Designing a minibinder for a cupin type-2 domain-containing protein

Target sequence: MVSLQSLDDLEGEPHAELFPGEEPQTIRLSLDEGEEIAPHQHPDRQIVFHQLSGAVDVTLGEETYELSPGDVARFDGDQYVSPKARSDSEALLVLAPREE

Starting binder sequence: GRKTLDEVARIARESDGVTAYLRDLDKVLGRPERLESNLYFILGDYAPEAPADAESLEAVAKKVSDSLAPEVREVIPLEIVEEFVKRVYEIANQ

In silico complex, binder last:
């Protein structure tokens, strides 16, 4: 059995969950230009951040990384993450358990 | 049955209290962001269906609060996070 979801059919901003209650947690992140998510961490997760449209600056602790469409970043969630949109943007986030 | 976090968020938006506080805080800080949505996202990380269990509201609230950066905790202190988590559990269990 497959769970299938089109990103354009989701409702919710900035976060929209694709498959509620299912692992790995899968989120569409939609930010208007200038919006940001307050710094926070997911200590038991690793995050795959796939930039789909627009540009986002992702701050991880003290370092900032610009993501453009097509960029994929993977990072451990035990650091404070804060994405800030340079332009209207969408990204797909997958939060998976951390490997030991 | 239990309500999903999306259903809880929808119902909470029709309510007052902590939800209104978080939305007003966004305006006061001048940031075009949604603090409440971030709290739901973090809560979903610890409790994939909110709430999955009401055994320890305090423990869940502390985990959510500890997930926030220190500067964010200065404006969203633990007691506000506790009230948020309580509200989510109340709605989910109605």
């Amino acid at each position: 059995m497959v769970s299938l979801q089109s990103l354009d059919d989701l409702e919710g901003e900035p976060h929209a969950e694709l498959f509620p209650g299912e692992e790995p947690q899968t989120i569409r992140l939609s930010l208007d230009e200038g919006e940001e998510i307050a710094p926070h961490q997911h200590p038991d997760r690793q995050i795959v951040f796939h930039q789909l449209s627009g540009a986002v600056d992702v701050t991880l602790g003290e370092e900032t990384y610009e993501l453009s469409p097509g960029d994929v970043a993977r990072f451990d969630g035990d650091q404070y993450v804060s994405p800030k949109a340079r332009s209207d943007s969408e990204a797909l986030l997958v939060l998976a358990p951390r490997e030991e | 049955g239990r309500k999903t976090l999306d259903e809880v968020a929808r119902i909470a938006r029709e309510s007052d209290g902590v939800t209104a506080y978080l939305r007003d805080l966004d305006k006061v800080l001048g940031r075009p962001e949604r603090l409440e949505s971030n709290l739901y996202f973090i809560l979903g990380d610890y409790a994939p269906e909110a709430p999955a269990d009401a055994e320890s509201l305090e423990a869940v609230a502390k985990k959510v609060s500890d997930s926030l950066a220190p500067e964010v905790r200065e404006v969203i202190p633990l007691e506000i996070v506790e009230e948020f988590v309580k509200r989510v559990y109340e709605i989910a269990n109605q």

All the structures and effects on binding described here are predicted by computation, and none has been measured.

1. How does a candidate with the binder mutations S37A+G44F compare with the starting design?

Result: It ranks better and becomes the template, the design on which further mutations are made. In binder helix 3, A37 rests against target P14 as serine did, and a methyl group plausibly suits that nonpolar ring better. F44, like the glycine before it, only grazes target Q25. Elsewhere, binder T4 reaches target P20, and the binder L5 backbone hydrogen-bonds to target E17. Neither mutation can be credited alone.

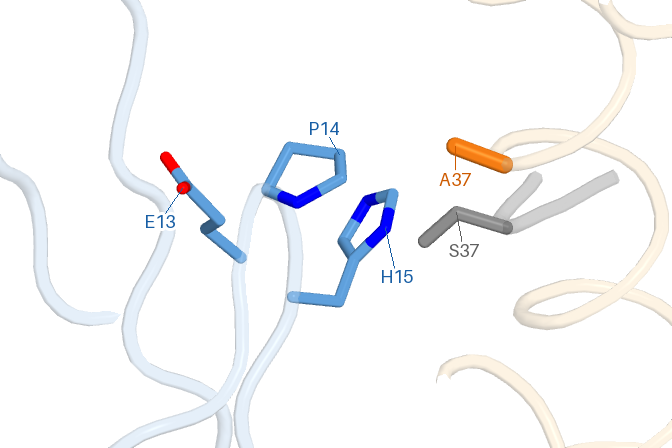
S37A near target E13, P14 and H15, with the old side chain gray, the new one orange and target residues blue. Dashes in these pictures mark polar contacts in a single prediction; only those that persist from model to model count as bonds in the text.

2. What does N38A, also in helix 3, do to the template?

Result: By the model, the candidate is more likely to bind, and N38A is kept. Asparagine touched target I37 and H40 and hydrogen-bonded to target H40 and the target A38 backbone. Alanine merely lies against H40, but binder R34 gains a backbone hydrogen bond with target E36, and binder F41 reaches target L93. The smaller residue probably lets its neighbours settle, which outweighs the lost hydrogen bonds.

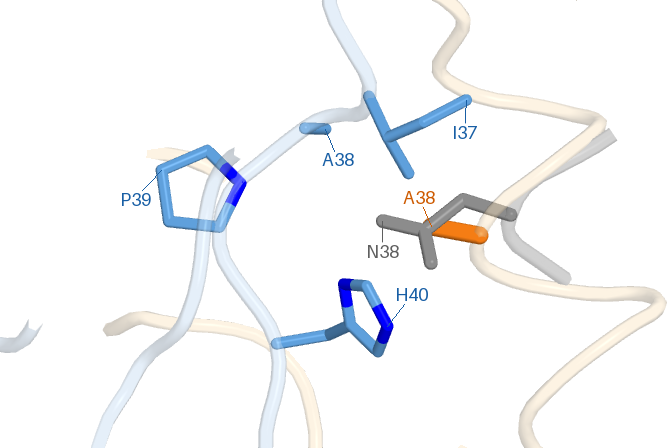
N38A beside target I37, A38, P39 and H40.

3. How does L68M+E71R+R73Y fare?

Result: It ranks far worse, so the template stays. The original residues, in and just before helix 5, only skim the target around P39, H40 and Y80. The candidate cannot be placed on the target with confidence, and such faint contacts do not explain why.

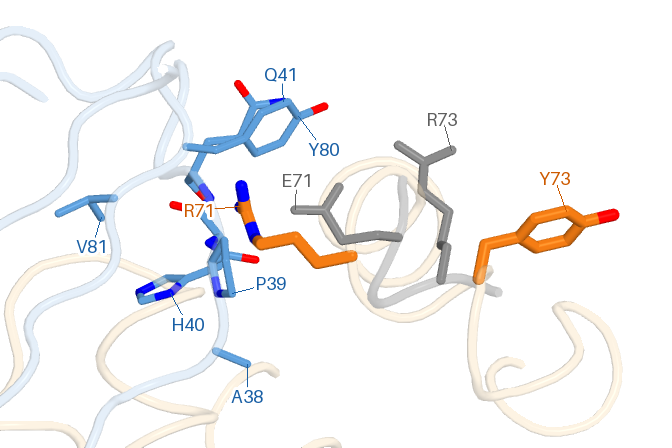
R73Y and E71R, laid onto the earlier design's pose, near target P39, H40 and Y80.

4. What follows from R2Q+I42T?

Result: Predicted binding becomes far less likely, and the pair is dropped. Binder R2 formed a salt bridge with target E17, whereas neutral Q2 finds no lasting partner. Nearby, binder T4 loses target P20 and binder L5 loses its hydrogen bond to target E17. In helix 3, T42 still meets target H40 but offers less nonpolar surface than isoleucine. Either change could be responsible.

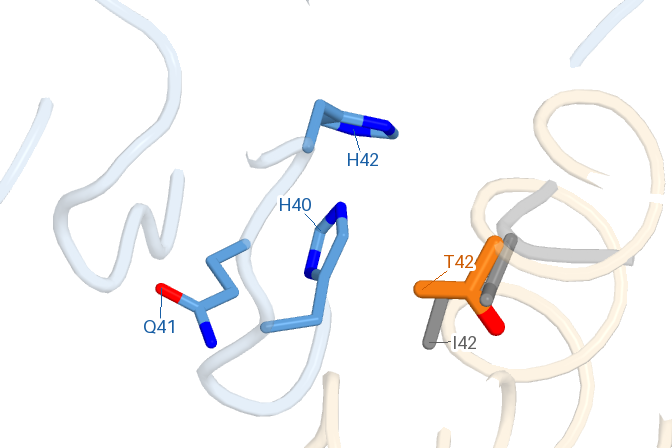
I42T beside target H40, Q41 and H42.

5. Where does E33N+F41Q rank against the template?

Result: It ranks worse and is set aside. In the loop before helix 3, N33 removes a negative charge near target E36 and hydrogen-bonds to the target A38 backbone. Binder F41 sat among target H15, I27, H42, L93 and L95. Q41 adds hydrogen bonds to target H15 and H40 but loses both leucines, which suggests that polar bonds do not replace a ring in this partly hydrophobic pocket.

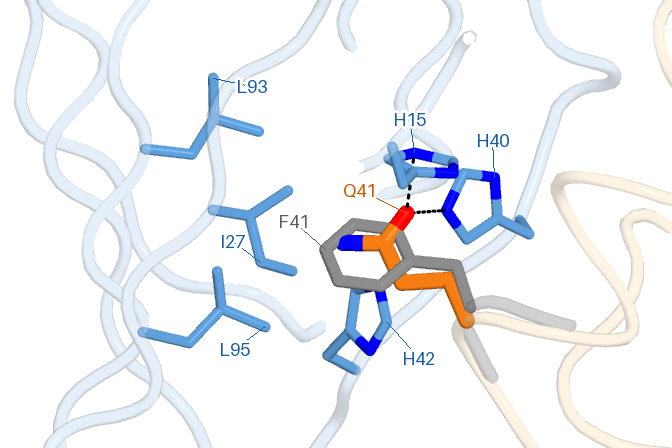
F41Q among target H15, I27, H40, H42, L93 and L95.

6. Does A38V+L68I raise or lower the chance of binding?

Result: The model finds binding less likely, and the template is unchanged. Binder V38 touches target I37 as well as H40, but binder R34 stops leaning on target E36, a contact that arrived with alanine. I68 remains as peripheral as leucine. Crowding by the branched valine is a reasonable inference, though the pair does not isolate it.

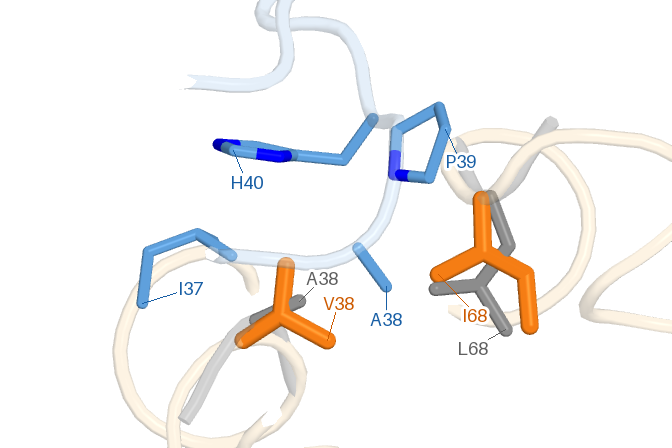
A38V and L68I with target I37, A38, P39 and H40.

7. What is the effect of D45G+K63S?

Result: The candidate ranks far worse and is discarded, with no reliable bound arrangement. D45 in helix 3 hydrogen-bonded to target H42 and formed a salt bridge with target R45, while K63 in helix 4 only brushed target P43. D45G is the likelier cause, because glycine removes the carboxylate and also tends to destabilize helices.

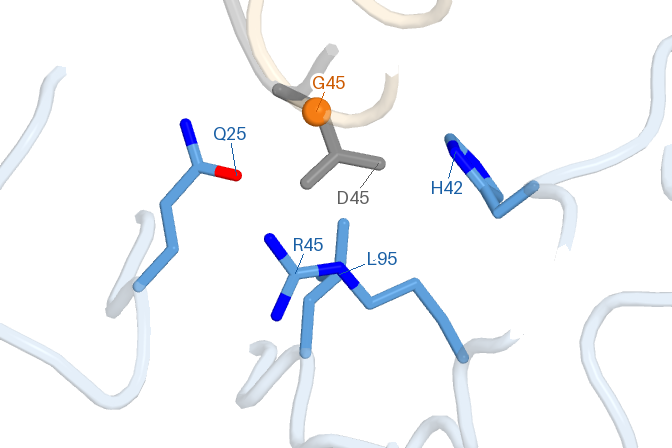
D45G near target Q25, H42, R45 and L95.

8. How does the model judge E33Y+F41L+S67K?

Result: It rates binding far less likely, so none is adopted. Binder Y33 adds contact with target P39, and binder K67 keeps serine's backbone bond to target Q41 while reaching target P43. However, binder L41 makes only glancing contact with the pocket that phenylalanine filled, and misses target L93 and L95. Hydrophobicity without the ring's size and shape may be insufficient here.

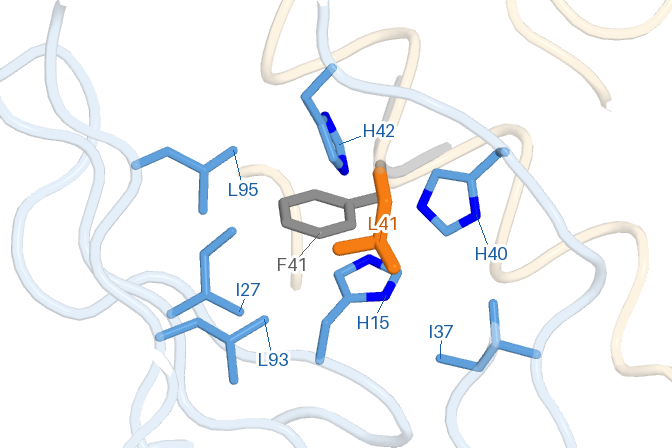
F41L among target H15, I27, I37, H40, H42, L93 and L95.

9. What happens with A38N+I76Y?

Result: This candidate ranks far worse, and the template stands. Asparagine returns in place of the alanine against target H40, and tyrosine replaces a binder loop residue with no stable target contact. No trustworthy complex emerges. Candidate 2 argues against asparagine, but earlier designs docked with it, so I76Y may contribute, perhaps by disturbing the binder's fold.

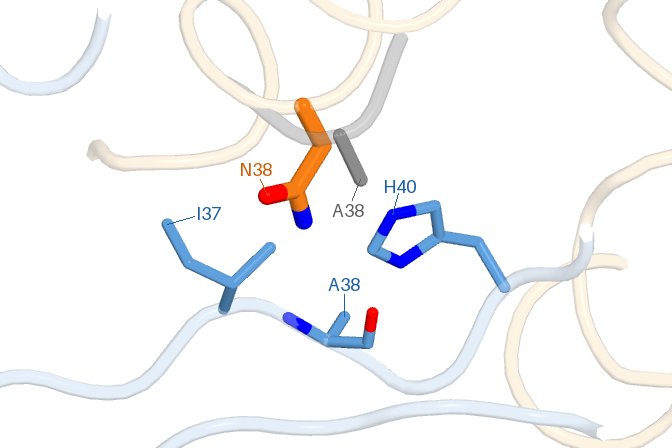
A38N beside target I37, A38 and H40.

10. How does L5E+D66N+L68V compare?

Result: It is far less likely to bind, by the model, and is not kept. L5 in helix 1 lay against target H15 and E17, with a backbone hydrogen bond to the latter. Binder E5 loses that hold, and its neighbours T4 and D6 lose contacts too. Binder positions 66 and 68 stay marginal. Repulsion between the new glutamate and target E17 is a plausible explanation.

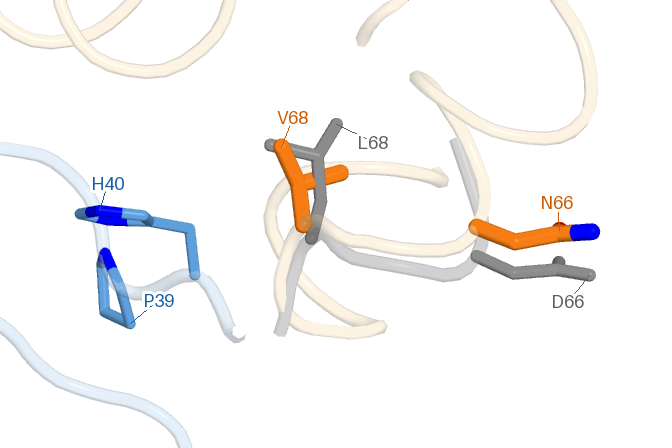
L68V and D66N near target P39 and H40.

11. What comes of R34V+S67E+A69V?

Result: The ranking is far worse, leaving the template as it is. Binder R34 lay along target P14, E36 and I37 and formed a salt bridge with target E35, which valine cannot do. Binder S67 and A69 bonded backbone to backbone with target Q41 and P39, and larger residues might disturb that close approach. The model cannot settle on a placement, so the causes remain uncertain.

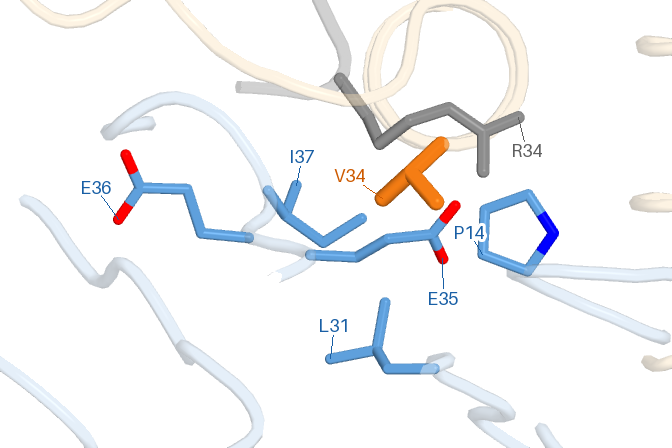
R34V, laid onto the earlier design's pose, near target P14, E35, E36 and I37.

12. What does F44K do on its own?

Result: It ranks worse, so F44 stays. Lysine lies against target E17, where phenylalanine only brushed E17 and Q25, but no salt bridge appears. Meanwhile binder T4 loses target P20, and binder L5 loses target H15 and its hydrogen bond to target E17. The ring may help seat the binder's N-terminal end in a way that a complementary charge does not.

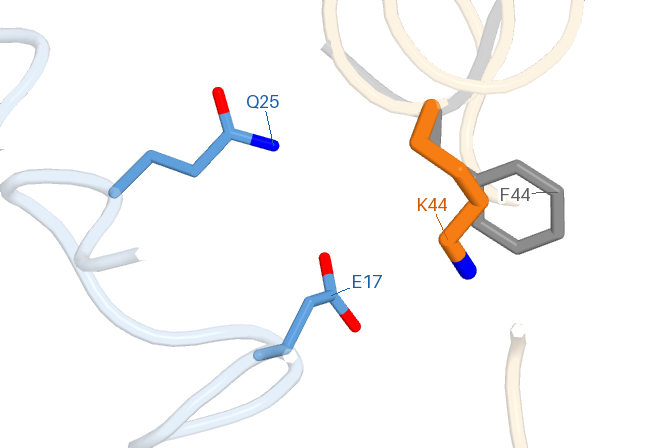
F44K near target E17 and Q25.

13. How does the loop pair E33M+R34I perform?

Result: Binding is predicted to be less likely, and both are dropped. M33 removes the like charge beside target E36 and extends to target P39. I34 keeps the backbone bond to target E36 but gives up the salt bridge with target E35 and contact with target I37. Losing a positive charge on this acidic strand probably outweighs any benefit from methionine.

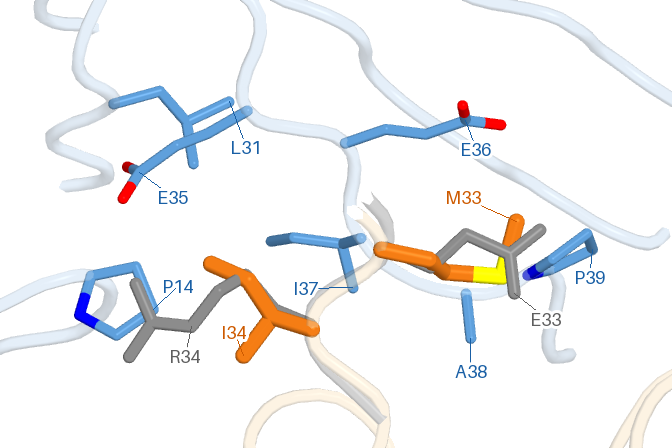
R34I and E33M with target P14, E35, E36, I37 and P39.

14. Where does G17E+E33K land?

Result: It ranks better and becomes the template. Binder position 17, in helix 2, has no persistent target contact before or after. K33 only lightly touches target E36, I37 and A38, but reverses the charge that faced E36. Binder R34 gains a salt bridge with target E13, whose backbone now hydrogen-bonds to binder R13. Better charge matching is the likely reason, although G17E may contribute.

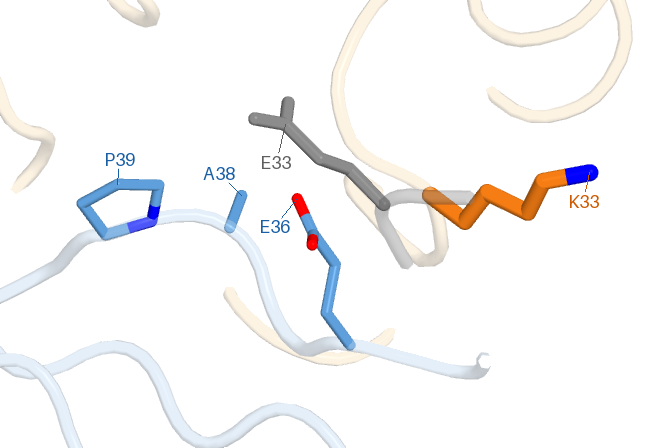
E33K near target E36, A38 and P39.

15. What does the model make of R34K+F41S?

Result: It considers the candidate less likely to bind, and the template holds. Binder K34 preserves the salt bridge with target E35 but not that with target E13. Binder S41 hydrogen-bonds to target H40 and H42 while abandoning target H15, I27, L93 and L95. Binder L5 also loses contacts. An underfilled pocket would fit the other results at position 41, though lysine may share the cost.

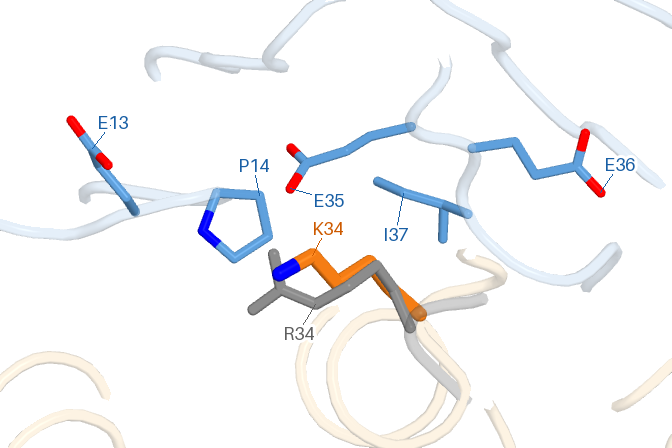
R34K near target E13, P14, E35, E36 and I37.

16. How does I11E+R31G+A50L affect the ranking?

Result: The candidate ranks better, and all three mutations enter the template. None of these positions, in helix 1 and two loops, holds a steady target contact before or after. Binder D6 gains a hydrogen bond to target H15 and binder P32 meets target E35, while binder L5 stops resting on target H15 and E17. The effect seems indirect, and the contacts do not clearly explain it.

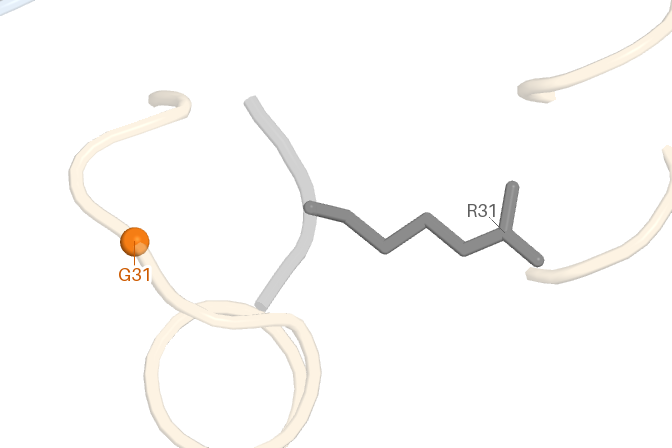
R31G, with the old binder laid onto the new pose and no target residue near enough to draw.

17. What is the outcome of R10K+F44V+A69M?

Result: It ranks far worse and is not adopted. In helix 1, K10 loses arginine's salt bridge with target E11 despite keeping the charge. Binder F44 by now lies across target H15, E17, Q25 and I27, of which valine retains only Q25. Binder M69 preserves alanine's contacts with target P39 and Y80, so the losses at positions 10 and 44 are the likelier causes.

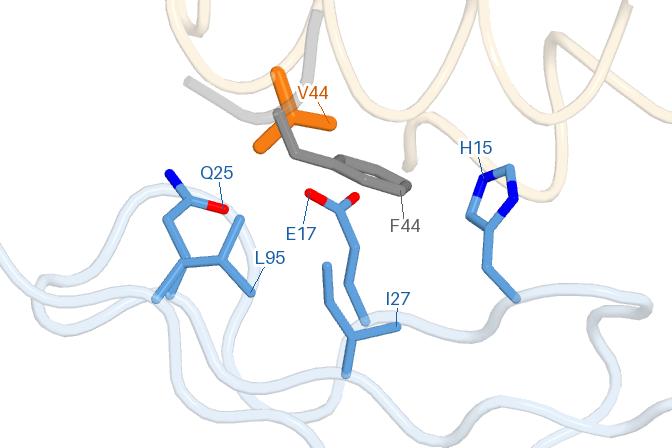
F44V near target H15, E17, Q25, I27 and L95.

The best design is candidate 16, which carries I11E+G17E+R31G+E33K+S37A+N38A+G44F+A50L and ranks far better than the start.

Final binder sequence: GRKTLDEVAREARESDEVTAYLRDLDKVLGGPKRLEAALYFILFDYAPELPADAESLEAVAKKVSDSLAPEVREVIPLEIVEEFVKRVYEIANQ

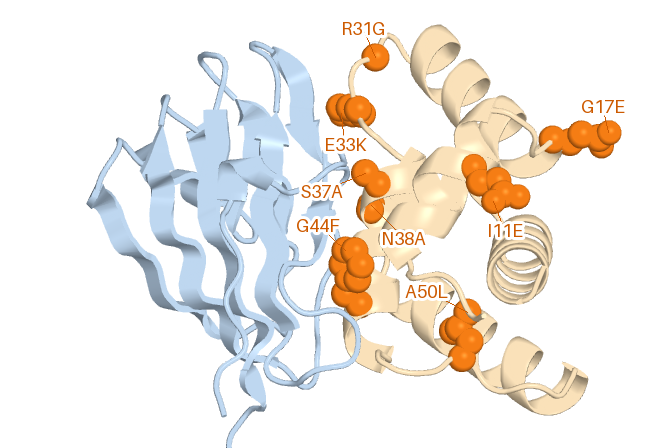
The final complex, with the target pale blue, the binder pale orange and side chains that differ from the start as orange spheres.

The predictions favor an interface centred on binder helix 3. It carries an aromatic F41 in the pocket around target H15 and I27, a second ring at F44, a nonpolar I42 against target H40, and an acidic D45 facing target H42 and R45. Alanine suits binder position 38 and accompanies a gain at 37. Only the preferences at 38 and 44 are tested by single mutations, and the rest are inferred from combinations.

Around this helix, the model favors positive side chains facing the target's glutamates: binder R10 with target E11, binder K33 with target E36, and binder R34 with target E35. It also favors keeping the backbone hydrogen bonds from binder L5, R34, S67 and A69 to target E17, E36, Q41 and P39, respectively. The binder changes it suggests avoiding are acids at 5 or 33, extra bulk at 38, non-aromatic residues at 41 or 44, and loss of charge at 34 or 45.